Researcher: This site on an EfeO-type cupredoxin-like domain-containing protein sets acidic side chains beside exposed aromatic rings and prolines. How does a helical minibinder cover the greasy parts while accommodating the charges?

The target is: MIKRLLNQCMCFLLLLSFNATSKEYLIVLKDHLFYPSQIIIPVNKKVKLLIENQDSTPEEFDSFDLNREKVLYPNRKSIIYIGPLSKGHYEFFGEFSPNTARGVVIVSDEEGQHADN

The starting binder is: MSKLAKKILKEFSKFFKRAYKEKKAVGKLSKKEKRARQKRVKRAFRKLLQKLLAEVAKIEDEEEVEEAEEVAKKQKKKFMKFLDLWREAIAQ

Modeller: All structures and binding effects here are computed predictions, not experimental observations. Initially, the binder's second helix lies across target P58, V71, Y73 and F96, with its R46 pairing with target E95. From the third helix, binder K76 reaches target E60, D62 and E69.

Researcher: The first round makes A54Q and K73R in the binder. What happens?

Modeller: The pair is predicted to be beneficial and becomes the baseline. Q54 keeps alanine's contact with target P58 and adds a hydrogen bond to the backbone of target S56. R73 forms a salt bridge with target E69, which lysine only grazed. Either could explain the gain.

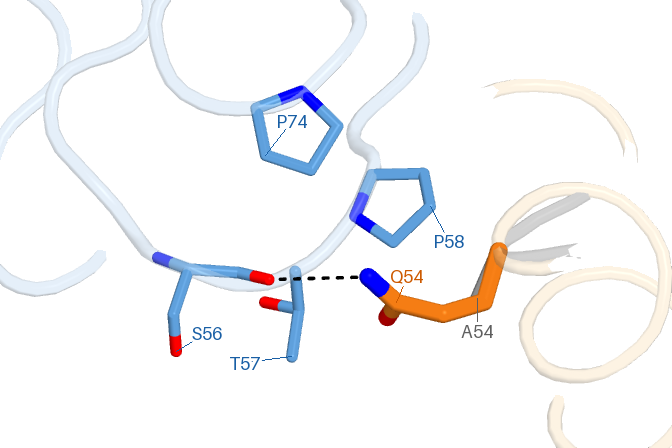
A54Q beside target S56, T57, P58 and P74, with the old side chain gray, the new one orange and target residues blue. Throughout, dashed lines are the polar contacts of just the one model drawn; the discussion ignores those that don't recur across predictions.

Researcher: What about R46Q with R73V?

Modeller: This is predicted to bind far worse. Q46 rests on target F96 but loses arginine's salt bridge and backbone hydrogen bond to target E95. V73 loses the bridge to target E69. Removing two positive charges facing acidic residues is the likely cost.

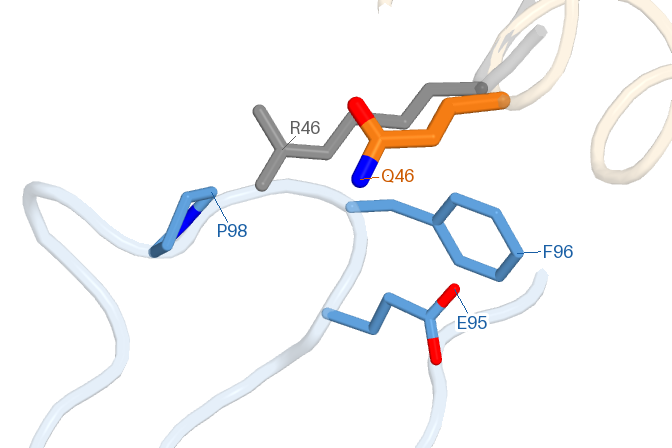
R46Q with target E95, F96 and P98.

Researcher: And R46H with Q54R?

Modeller: The predicted effect is strongly negative. H46 hydrogen-bonds to target E95, but this shorter, mostly neutral side chain forms no salt bridge. R54 stays against target P58 without the bond to target S56. Both losses may matter.

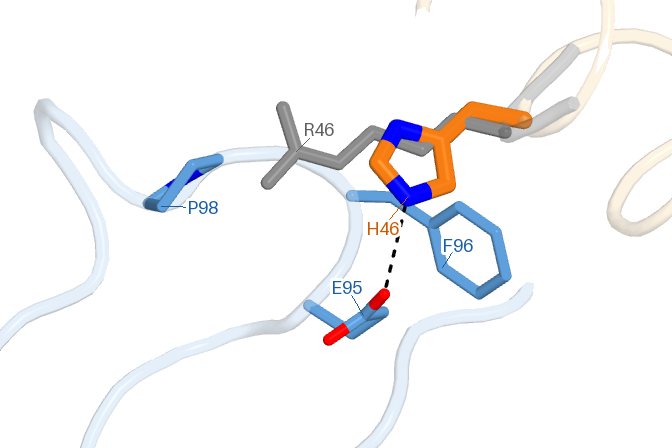
R46H with target E95, F96 and P98.

Researcher: How do L53Y and L85E fare?

Modeller: They outperform in silico, and both enter the baseline. Y53 covers target P58, V71 and F96 as leucine did, perhaps more fully with its broad ring. Position 85, on the third helix, makes no lasting target contact either way, so the contacts alone don't explain the gain.

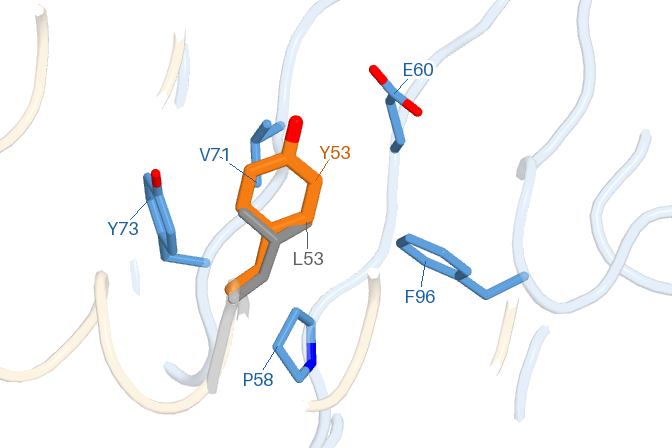
L53Y among target P58, E60, V71, Y73 and F96.

Researcher: What do Q50D and A57V do?

Modeller: They are predicted to destabilize the complex severely, leaving no reliable binding pose. Q50 had bonded to the backbone of target P58 and lain against that proline and target F96. A57 had touched target Y73, its backbone bonding to target R76. Aspartate may be too short and charged, or valine too bulky.

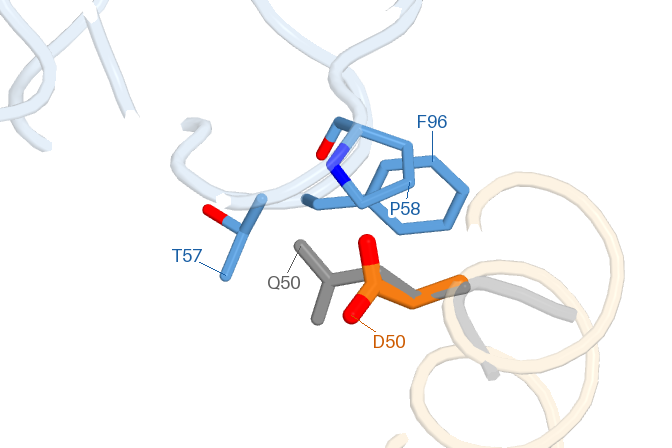
Q50D laid onto the earlier pose, with target T57, P58 and F96.

Researcher: Take Q54M with binder E69I.

Modeller: That underperforms badly in silico. M54 touches target P58 and P74 but drops the bond to target S56. I69 only brushes target Y73, where glutamate made a hydrogen bond. New bonds elsewhere, including binder Y53 to target E60, apparently cannot make up for these polar contacts.

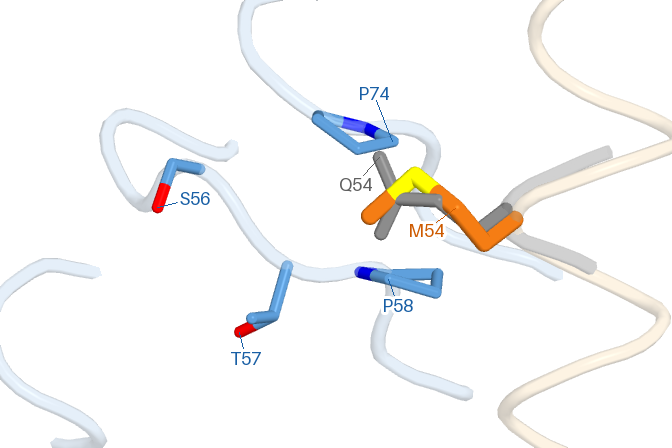
Q54M with target S56, T57, P58 and P74.

Researcher: What if R46Q comes with L49F?

Modeller: Predicted binding is much worse. Q46 keeps the hydrogen bond to the backbone of target E95, but not the salt bridge or the contact with target P98. F49 meets target F96, as leucine did. The missing charge is a plausible cause, though phenylalanine could contribute.

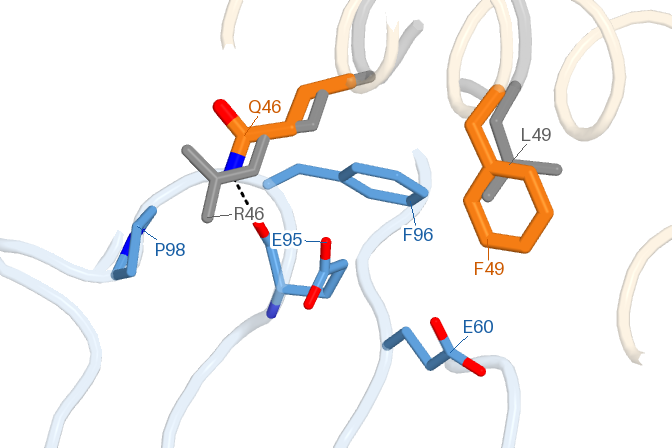
R46Q and L49F with target E60, E95, F96 and P98.

Researcher: And Q54Y with K76H?

Modeller: They are predicted to be highly deleterious, and the binder sits differently. K76 had bridged target E60, D62, E69 and E95, whereas H76 lies against target P58 and F96. Y54 makes no stable contact. Losing the charge in that acidic cluster may release the original pose.

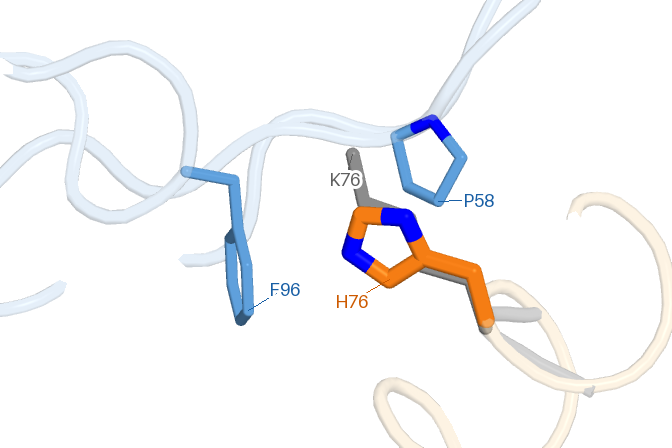
K76H with target P58 and F96, the old binder laid onto the new pose.

Researcher: How about R46K and Q50E?

Modeller: The predicted effect is negative. K46 retains the salt bridge to target E95 but not the backbone bond. E50 still lies on target P58 and F96 but, lacking an amide donor, loses its bond to the proline's backbone. Binder K76 also loses its bridge to target E95. Charge and shape alone seem insufficient.

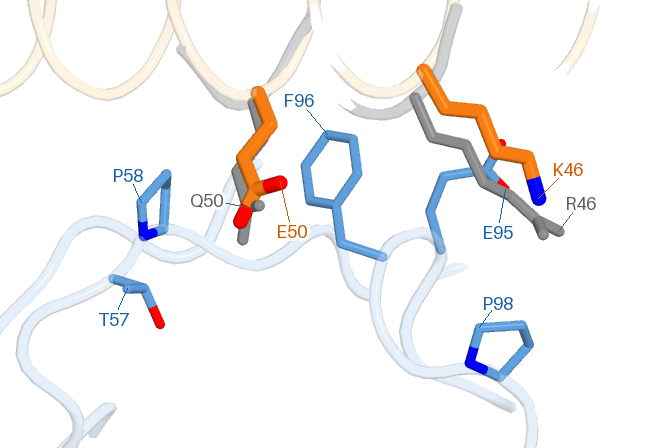
Q50E and R46K with target T57, P58, E95, F96 and P98.

Researcher: What comes of K23L with V56I?

Modeller: This is predicted to bind worse. Position 23, on the first helix, stays off the target, and I56 touches target Y73 as valine did. Yet binder K76 loses its bridges to target D62 and E95, and binder R46 leaves target P98. The extra bulk might nudge the helices, but the cause is uncertain.

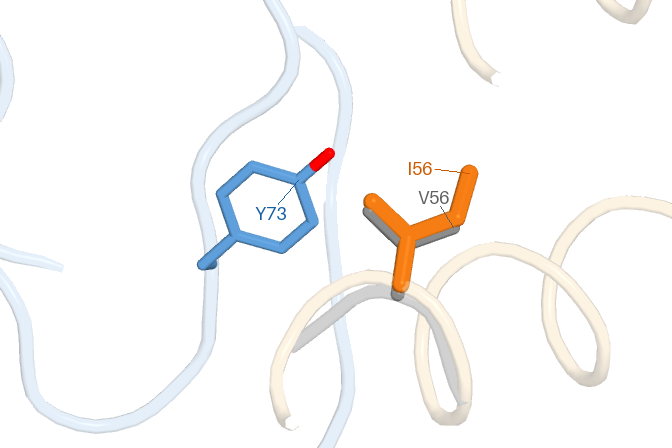
V56I beside target Y73.

Researcher: Consider Y53Q with A57V.

Modeller: The variant underperforms by a wide margin in silico and adopts another pose. Q53 leaves target P58, V71 and F96 and merely skims target D65, while V57 loses alanine's contacts. The patch probably needs hydrophobic cover, although crowding by valine could also be responsible.

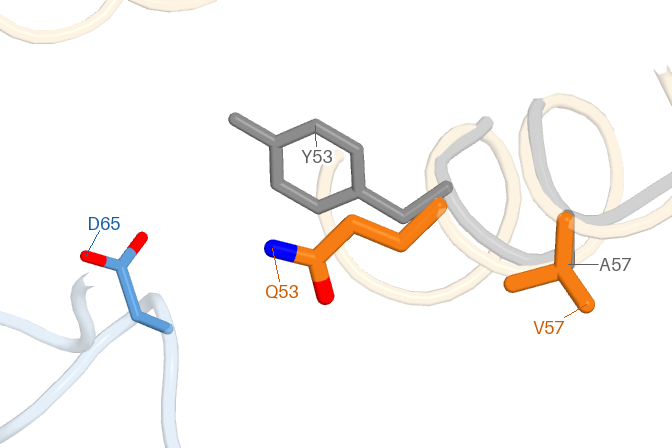
Y53Q and A57V with target D65, the old binder laid onto the new pose.

Researcher: What about Q50N and K76M?

Modeller: They are predicted to destabilize the complex greatly, and no dependable pose emerges. Methionine resembles lysine in length but cannot form salt bridges with the target's acidic cluster. Asparagine keeps an amide but may fall short of the backbone of target P58.

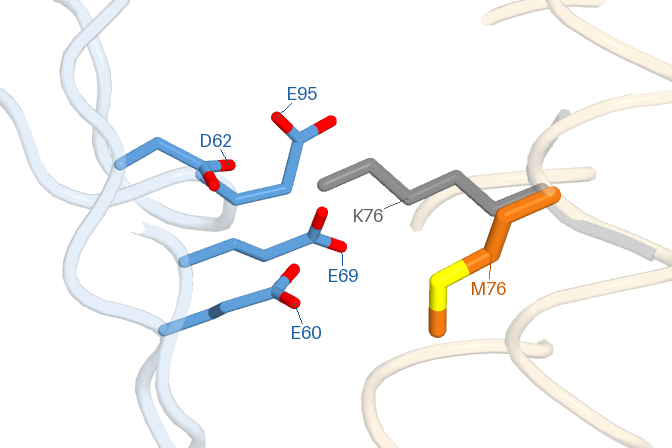
K76M laid onto the earlier pose, with target E60, D62, E69 and E95.

Researcher: And F12L with K42L?

Modeller: These are predicted to stabilize the complex, and both join the baseline. Neither position, on the first and second helices respectively, holds a target contact before or after. Binder R46 gains packing against target F96, and binder R73 against target E69. Any benefit is presumably indirect, perhaps through how the helices settle.

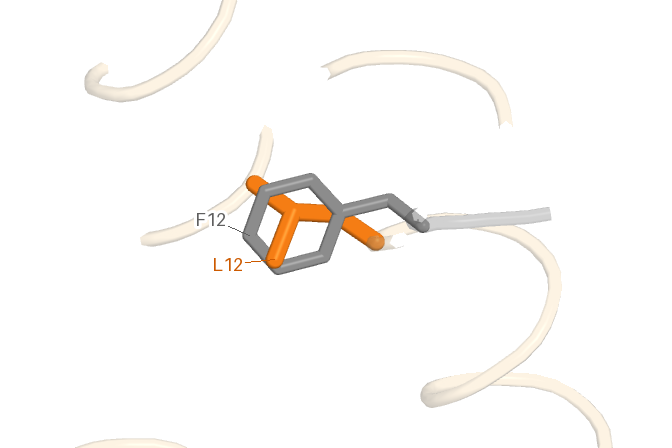
F12L, with no target residue near enough to draw.

Researcher: How does Y53N with Q54L do?

Modeller: It is predicted to be severely deleterious, with no trustworthy pose. Small, polar asparagine replaces the ring covering target P58, V71 and F96, and leucine's side chain cannot hydrogen-bond to target S56. Each position likely gets the opposite of the chemistry it prefers.

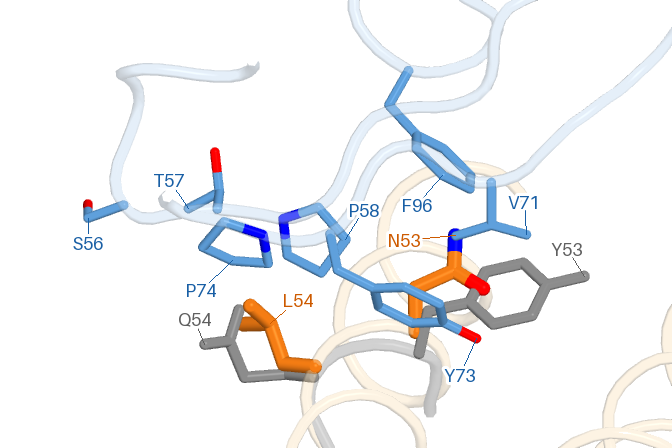
Y53N and Q54L laid onto the earlier pose, with target S56, P58, V71, Y73 and F96.

Researcher: What happens with L49P and Q50L?

Modeller: The predicted effect is sharply negative, and the binder again cannot be placed with confidence. Proline may disrupt the second helix where L49 met target F96, and leucine lacks the amide that bonded to the backbone of target P58.

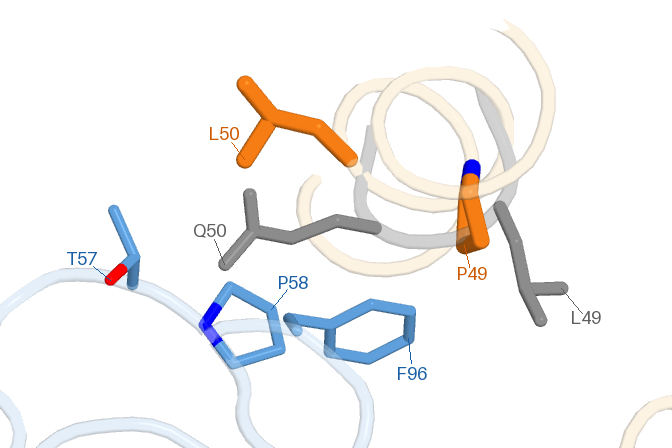
Q50L and L49P laid onto the earlier pose, with target T57, P58 and F96.

Researcher: And Y53L with R73Y?

Modeller: The pair underperforms in silico. L53 touches the same target P58, V71 and F96, and Y73 of the binder lies against target E69 as arginine did. The unchanged contacts don't explain the drop, though less surface at 53 or lost charge at 73 could.

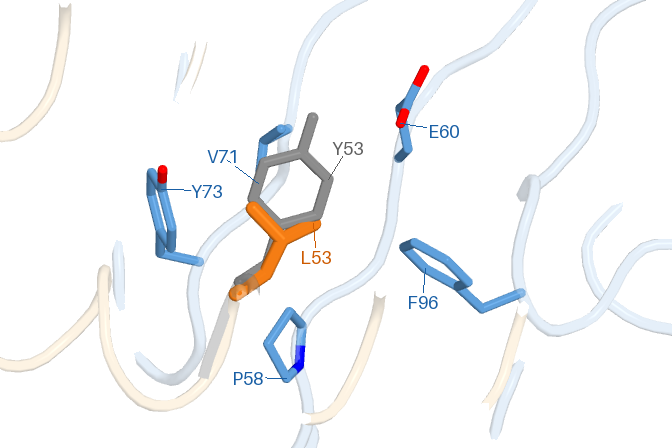
Y53L among target P58, E60, V71, Y73 and F96.

Researcher: Which design comes out best overall?

Modeller: The baseline carrying F12L, K42L, L53Y, A54Q, K73R and L85E. It has a confidently modelled interface and is predicted to bind far better than the start.

Its sequence is: MSKLAKKILKELSKFFKRAYKEKKAVGKLSKKEKRARQKRVLRAFRKLLQKLYQEVAKIEDEEEVEEAEEVARKQKKKFMKFLDEWREAIAQ

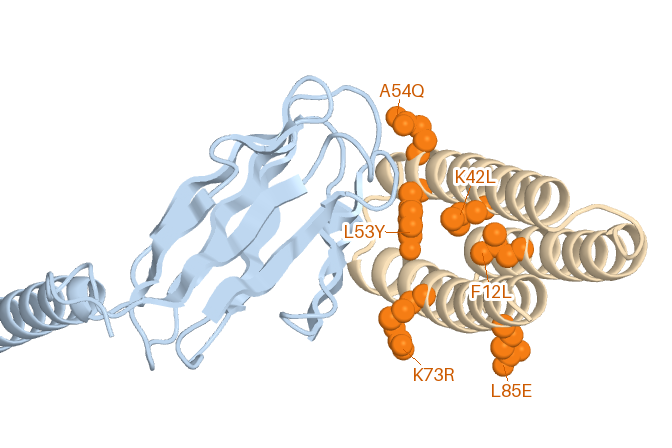
The final complex, with the target pale blue, the binder pale orange and side chains that differ from the start as orange spheres.

Researcher: So what does this target want from a binder?

Modeller: The predictions favor a hydrophobic center surrounded by well-placed polar groups, though every substitution came paired, so single preferences are inferences.

At the center, they favor tyrosine at binder position 53 over target P58, V71 and F96, with leucine at 49 against target F96. Glutamines at 50 and 54 bond to the target backbone at P58 and S56. Around target Y73, they favor compact valine at 56, alanine at 57 and a hydrogen-bonding glutamate at binder 69.

The acidic side calls for long, positive side chains: arginine at 46 for target E95, lysine at 76 for target E60, D62, E69 and E95, and probably arginine at 73 near target E69.

The predictions disfavor neutralizing those charges, replacing either glutamine, putting a polar amide at 53, enlarging 56 or 57, or placing proline in the contact helix.